The target was a MoaD/ThiS family protein from Myxococcia.

Target sequence: MRVGFYATLRKIVGTKYVEFPFSEEPALRQVIDAVLLAYPELSDELLDESGEFSHRIHLMVDGRSSKWLPGGLDTVVTTDQTIEFFPAVAGG

Starting nanobody, numbered sequentially along the chain: EVQLVESGGGLVQPGGSLRLSCAASGSILSIYIQAWYRQAPGKGRELVAGIFSSGIAEYADSVKGRFTISRDNAKNTLYLQMNSLRPEDTAVYYCAFIASSRSHPRGRTYWGQGTLVTVSS

Structure prediction before any mutation:
């Protein structure tokens, strides 16, 4: 599964795209967990004050925001999709 | 402030075992991920094993079946049982907690100082 990182997240990871292996099709929550395990330095950017995924980060599935998907972060994705983390740096 | 202290490293022969411990002190509010990483001389840091808040554990392929991650939530202590050690396991082992604390409620990664494991005959 290809996972992309933008802006400050890309600088922390050191590259735009990273391949993440999953033995079965993951939910978006599981993708977030795998990313944090691989790149623990992302924790300050990806987590909010309660330790939950920050609403200040857009999580995109093949270019569509996960907030418009019916299952939100529980949405199961396929290994041929591209998942992208994009910080919401301004305005909304 | 949160501090992590590793212990249990040392010199061991191939095929031997060691148990690493990582004790956290300070005002931890919640823990999201606890993990062990290692860094061999001249190499980058690599994941060894991690455990999520759910209790699910993940392992690097190179250590599956030989290493076991575990924790004692009451003591905020993380463990790594290392069995069937090989020379390629030689590295400095670091623990990390992704957690929120009283002084940093947003959450951040806390690192230990590292403990050396040397596997040599």
């Amino acid at each position: 599964m290809r996972v992309g990182f933008y802006a400050t997240l890309r600088k922390i990871v050191g590259t735009k795209y990273v391949e993440f292996p999953f033995s079965e099709e993951p939910a978006l929550r599981q993708v977030i967990d795998a990313v944090l395990l691989a790149y623990p330095e992302l924790s300050d950017e990806l987590l909010d004050e309660s330790g939950e995924f920050s609403h200040r980060i857009h999580l995109m599935v093949d270019g569509r925001s996960s907030k418009w998907l019916p299952g939100g972060l529980d949405t199961v994705v396929t290994t041929d999709q591209t998942i992208e983390f994009f910080p919401a740096v301004a305005g909304g | 402030e949160v501090q992590l202290v590793e212990s249990g490293g040392g010199l061991v022969q191939p095929g031997g075992s060691l148990r690493l411990s990582c004790a956290a002190s300070g005002s931890i509010l919640s823990i999201y991920i606890q993990a062990w990483y290692r860094q061999a001389p001249g190499k980058g840091r690599e994941l060894v094993a991690g455990i999520f808040s759910s209790g699910i554990a993940e392992y690097a392929d190179s250590v599956k079946g030989r290493f076991t991650i575990s924790r004692d939530n009451a003591k905020n202590t993380l463990y790594l049982q290392m069995n069937s050690l090989r020379p390629e396991d030689t590295a400095v082992y670091y623990c990390a907690f992704i957690a929120s604390s009283r002084s940093h409620p947003r959450g951040r990664t806390y690192w230990g100082q590292g403990t050396l494991v040397t596997v040599s005959s």

All structures and changes in binding described here were computed predictions, not measurements.

Applied to the starting binder, R106Y with T109I was predicted to be strongly detrimental to binding. In CDR3, R106 had formed a salt bridge with target D44, while T109 had hydrogen-bonded to target S43 and the backbone of P40. Tyrosine removed the charge and isoleucine the hydroxyl, but the variant could not be placed reliably, so its contacts were unknown.

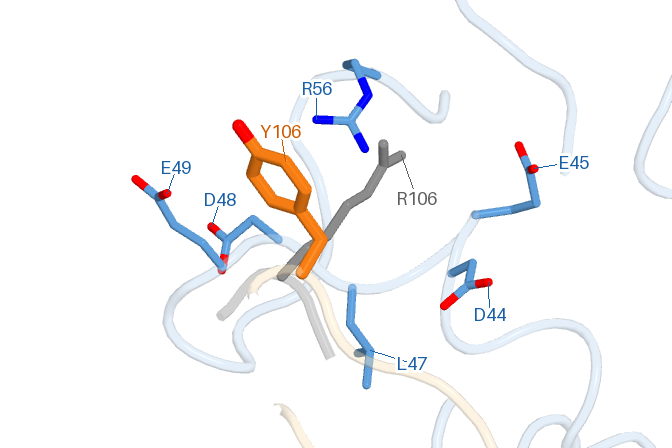
R106Y near target D44, E49 and R56, with the old side chain in gray, the new one in orange and target residues in blue. In every panel, a dashed line is a polar contact in that particular model; some don't hold up in repeat predictions, and the text doesn't count them.

R106G with R108H was worth a look, because it improved predicted binding. Glycine gave up the salt bridge to target D44, but also removed a positive charge close to target R56. Meanwhile H108 hydrogen-bonded to D44 and packed against it, where R108 had only grazed target S43. The loop may thus have kept hold of D44 with less repulsion. This variant became the baseline, the design on which further mutations were made.

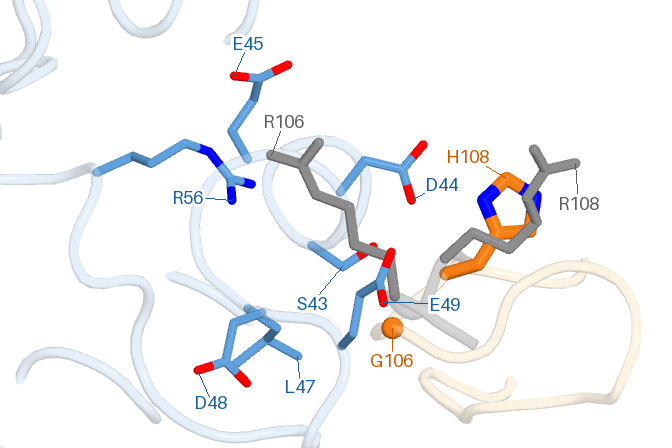
R106G and R108H beside target S43, D44, E49 and R56.

Predicted affinity after I33L, F52Y and G107A was about unchanged. In CDR1, L33 lay against target L36 and L37 just as isoleucine had. In CDR2, Y52 kept the contact with target D33 and added L37, while A107 in CDR3 settled against target L47. These conservative mutations seemed tolerated, but were not carried forward.

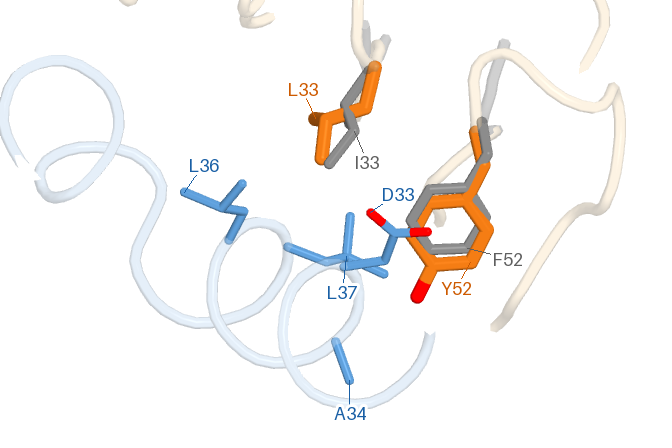
I33L and F52Y beside target D33, L36 and L37.

With F52H, I98F and H108N, the modelled interface was far worse than the baseline's. Binder I98 had nestled against target L36, P40 and S43, with F52 on target D33 and H108 on D44. A rigid ring may not have fitted where isoleucine did, but no dependable arrangement emerged to test that idea.

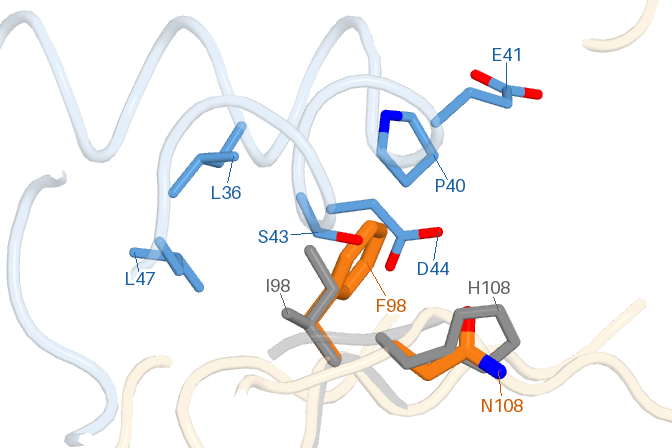
I98F and H108N laid onto the earlier design's pose, near target L36, P40, S43 and D44.

For G106L with T109S, the computed verdict was a large loss. L106 packed against target D48 and E49, which glycine had hardly reached, putting a greasy group beside two carboxylates. S109 kept its backbone bond to target S43, but lost threonine's side-chain hydrogen bonds to S43 and the P40 backbone. Threonine's methyl group may have helped aim its hydroxyl, though either mutation could have caused the loss.

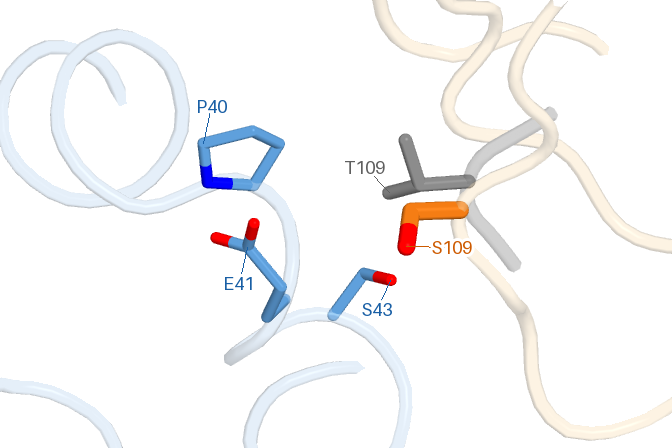
T109S beside target P40, E41 and S43.

Applied to the baseline, Y32F, F52E and H108Q were predicted to be highly detrimental. They deleted the CDR1 hydroxyl that had bonded to target D33, put an acid where F52 had touched that same aspartate, and replaced the histidine bonded to target D44. Charge repulsion was plausible, but the complex was too uncertain to show it.

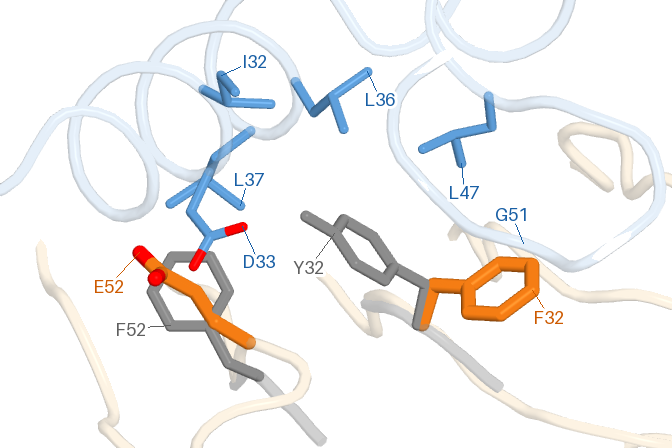
Y32F and F52E laid onto the earlier design's pose, near target D33, L36, L37 and L47.

Y32F with G107N deserved a look, because it severely impaired predicted binding. Phenylalanine could still offer a ring to target L36 and L47, but no hydrogen bond to D33. G107 had skimmed target S43, D44, L47 and D48, where asparagine may have lacked room. No trustworthy binding geometry was found.

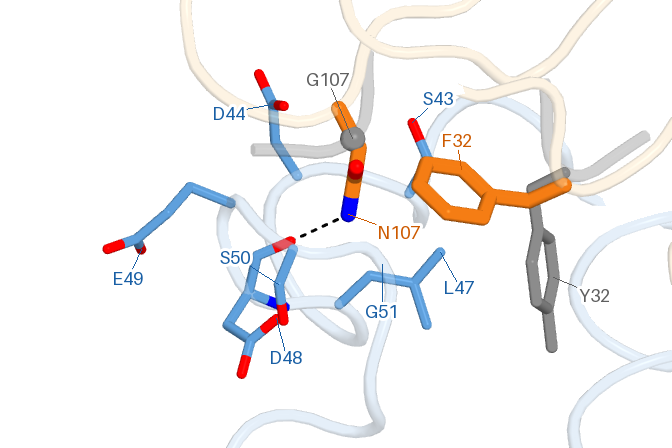
Y32F and G107N with target S43, D44 and L47 through G51.

Expected affinity after A35F, F52N and I98N was sharply reduced. Binder A35 had only brushed target L37, and phenylalanine added considerable bulk there. The asparagines replaced hydrophobic side chains that had rested on target D33 and on L36, P40 and S43. Crowding and lost packing were both possible, but the new contacts could not be established.

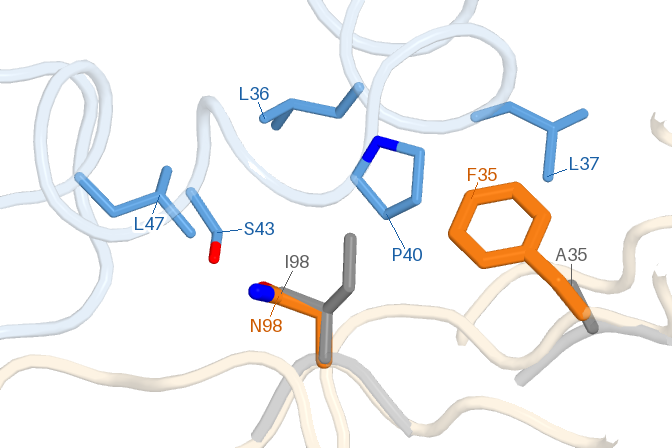
I98N and A35F laid onto the earlier design's pose, near target L36, L37 and P40.

The predicted interface with F52Q and G107D was worse than the baseline's. Q52 scarcely reached target D33, on which the ring had packed, and D107 brought a negative charge to the edge of target D44. Binder I33 and S53 gained contacts with D33, but H108 lost its hydrogen bond to D44, and T109 lost its packing on target P40 and backbone bond to S43. The gains apparently did not repay the loosening of CDR3.

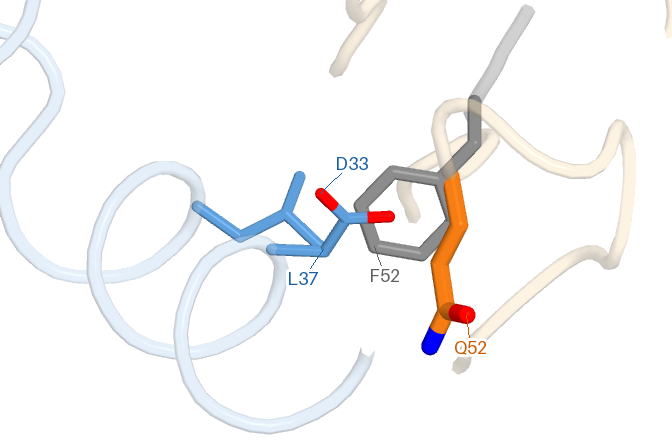
F52Q beside target D33 and L37.

On F52Y with T109M, the predicted verdict was a heavy loss, with no reliable placement on the target. Methionine could not supply threonine's side-chain hydrogen bonds to target P40 and S43. Since F52Y had been tolerated in other company, suspicion fell mainly on T109M, although it was not tested alone.

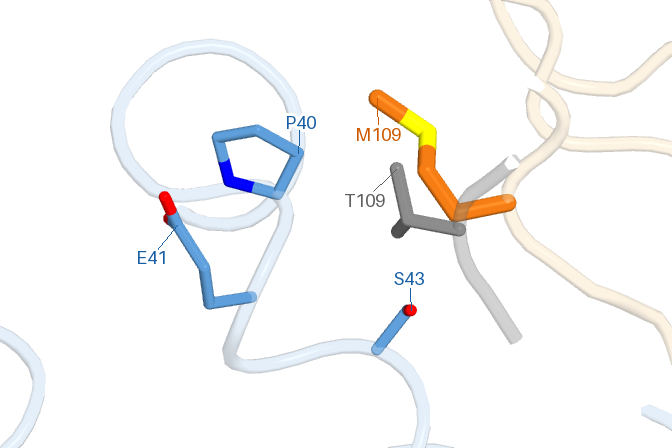
T109M beside target P40, E41 and S43.

Together, I33Y, F52N and E58R were predicted to be very harmful to binding. All three altered residues facing one target helix: binder I33 had lain against L36 and L37, F52 against D33, and E58 against L37. Changing size, polarity and charge at once may have spoiled that fit, but the model was too uncertain to say how.

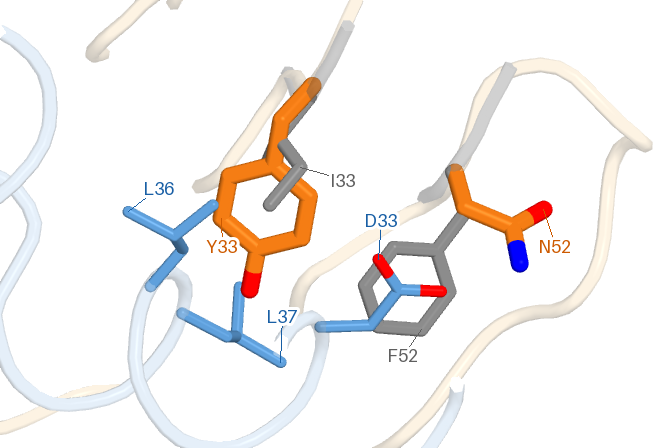
I33Y and F52N laid onto the earlier design's pose, near target D33, L36 and L37.

Y32F with F52E merited attention, because it weakened predicted binding. F32 lost tyrosine's hydrogen bond to target D33 and its packing on target L36 and L47, touching G51 instead. E52 stayed against D33, bringing like charges together. Binder I33 and S53 picked up contacts with D33, seemingly too little to compensate.

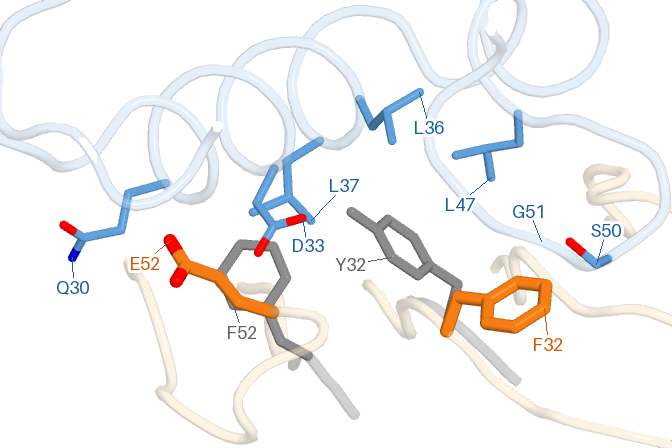
Y32F and F52E near target D33, L36, L47 and G51.

Computed affinity after Y32R, I56G and G106R was improved. R32 preserved the packing on target L36 and L47, formed salt bridges with D33 and E52, and hydrogen-bonded to the G51 backbone. Arginine's long stem and charged tip plausibly suited these leucines bordered by acids.

The restored R106 formed a salt bridge with target E49 despite lying near R56 again, and binder G107 gained a backbone bond to target D48. Binder position 56 made no steady contact before or after. No single mutation could be credited, and all three entered the baseline.

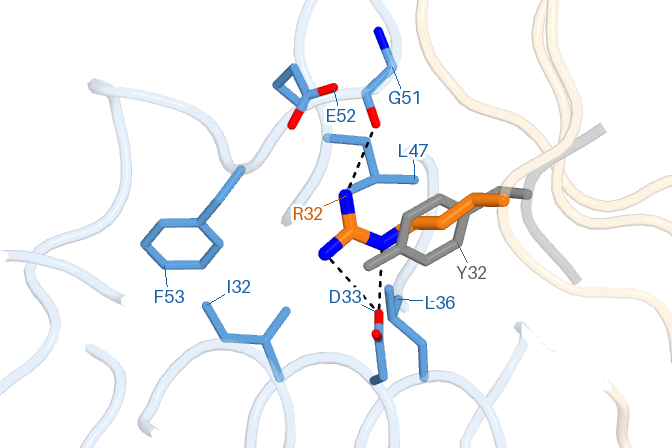
Y32R among target D33, L36, L47, G51 and E52.

With S103G and H104Y, the modelled interface was better than the baseline's. Neither CDR3 position had touched the target steadily, but Y104 now packed against target D44 and hydrogen-bonded to it. G103 made no lasting contact, though its flexibility may have helped the loop adjust. Binder S30 and S100 also engaged target S50, and R106 shifted its packing from target D48 to D44, while R32 lost touch with target L36. Both mutations were carried forward.

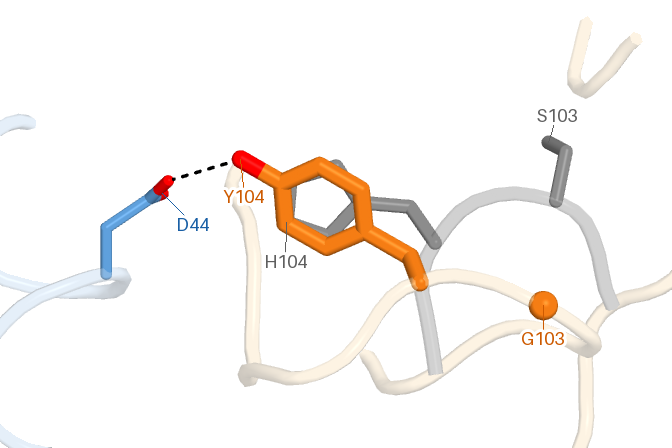
H104Y and S103G with target D44.

For F52W, S100N and Y104E, the computed verdict was a loss. W52 kept contact with target D33 but not L37. N100 traded packing on target S50 for hydrogen bonds to the backbone of D48, E49 and G51. E104 lost tyrosine's hold on target D44, perhaps through repulsion between acids, and binder S30 let go of S50. New hydrogen bonds did not guarantee a better design.

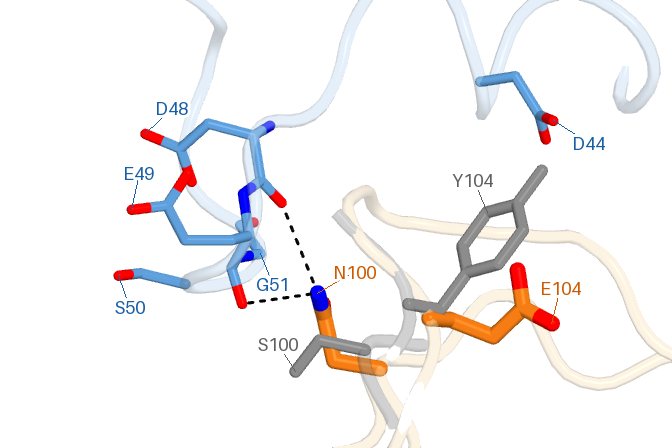
S100N and Y104E near target D44 and D48 through G51.

Applied to the baseline, Y104H, R106P and H108R were predicted to be strongly detrimental. H104 no longer held target D44, and P106 gave up arginine's bond to the D44 backbone and its salt bridge, by now with target E45. R108 gained a salt bridge to D44 and bonds to the backbone of target L47 and D48, yet the binder's contacts with target S50 disappeared. Proline may also have constrained the loop unfavorably.

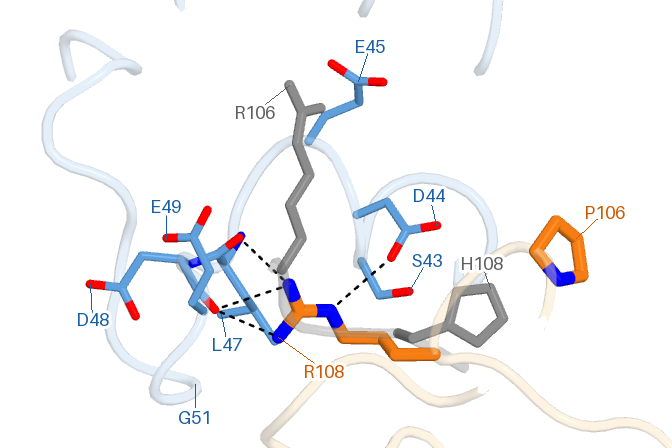
H108R and R106P near target S43, D44, E45, L47 and D48.

R106V with G107W was worth examining, because it greatly impaired predicted binding. Valine retained none of arginine's contacts with target D44 and E45. G107 had bonded backbone to backbone with target L47 and D48, whereas tryptophan lay along E49, S50 and G51. Its bulk may have displaced binder S30 and S100, both of which lost contact with S50.

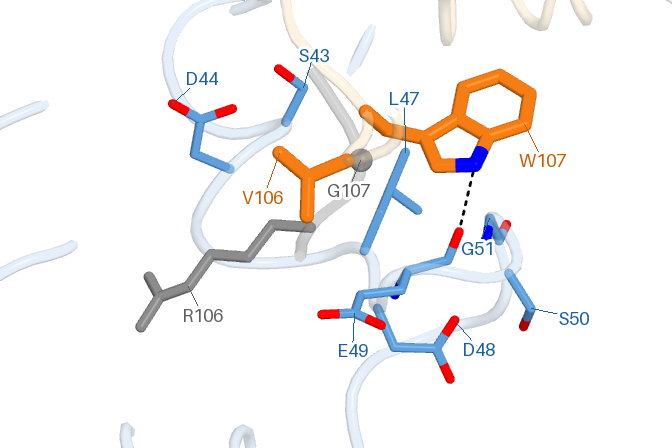
G107W and R106V near target D44 and L47 through G51.

Predicted affinity after S100P, Y104H and H108R was reduced. P100 still rested on target S50 and also reached G51, but H104 and R108 only skimmed the target, so both positions lost their hydrogen bonds to D44. Binder R106 gained a salt bridge with that aspartate, which apparently did not offset these losses and those at binder S30 and T109.

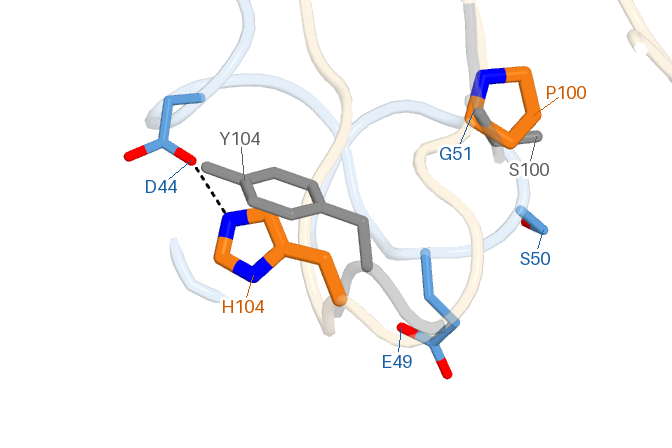
S100P and Y104H near target D44, E49, S50 and G51.

The modelled interface with P105L and R106Q was worse than the baseline's. Proline had lightly touched target D48 and E49, and arginine had engaged D44 and E45, but neither replacement made steady contact. Binder H108 gained contacts with target S43 and D44, while Y104 lost its packing on D44 and the contacts with target S50 vanished. Lost charge, a looser loop or both may have been responsible.

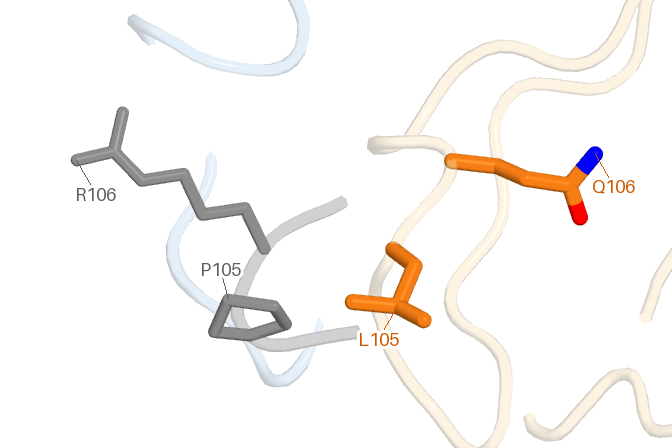
R106Q and P105L, with the old binder laid onto the new pose.

The best design overall carried Y32R, I56G, S103G, H104Y and R108H, with position 106 back at its original arginine. It was predicted to bind far better than the start, and its interface was modelled with confidence.

Final sequence: EVQLVESGGGLVQPGGSLRLSCAASGSILSIRIQAWYRQAPGKGRELVAGIFSSGGAEYADSVKGRFTISRDNAKNTLYLQMNSLRPEDTAVYYCAFIASSRGYPRGHTYWGQGTLVTVSS

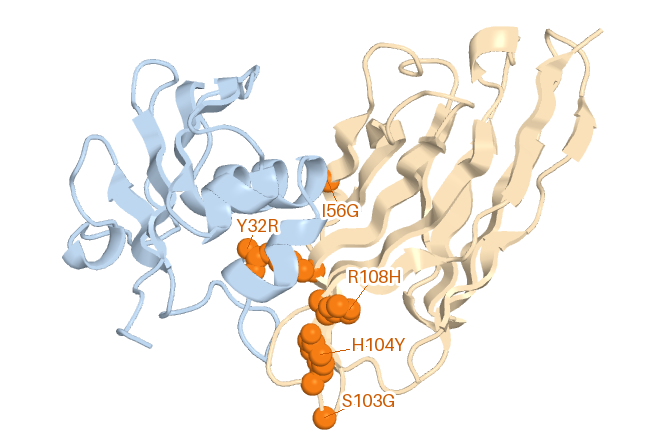
The whole final complex, with the target in pale blue, the binder in pale orange and side chains that differ from the start as orange spheres.

The predictions favored a binder that covered target L36, L37 and P40 while offering positive charges and hydrogen-bond donors to the surrounding acids. The cover came from aliphatic side chains at binder positions 33 and 98 and a phenyl-sized ring at 52, supported by framework Y37, L47, E58 and W111. Around it, binder R32 paired with target D33, binder R45 with target E41, and binder R106 with target E45, although glycine at 106 had also appeared in an improved variant. The polar rings of binder Y104 and H108 both held target D44. Threonine was favored at 109 for bonding to target P40 and S43, and glycine at 107 lay close to the target's loop backbone, with alanine tolerated in an earlier baseline.

Because mutations always came in groups, the things to avoid were inferences too. The predictions disfavored acids at binder positions 52, 104 and 107, small or flexible polar replacements for F52, phenylalanine at 32, and added bulk at 33, 35, 98 or 107. They also went against every replacement tried for T109, and every variant that gave up Y104 or H108 at target D44.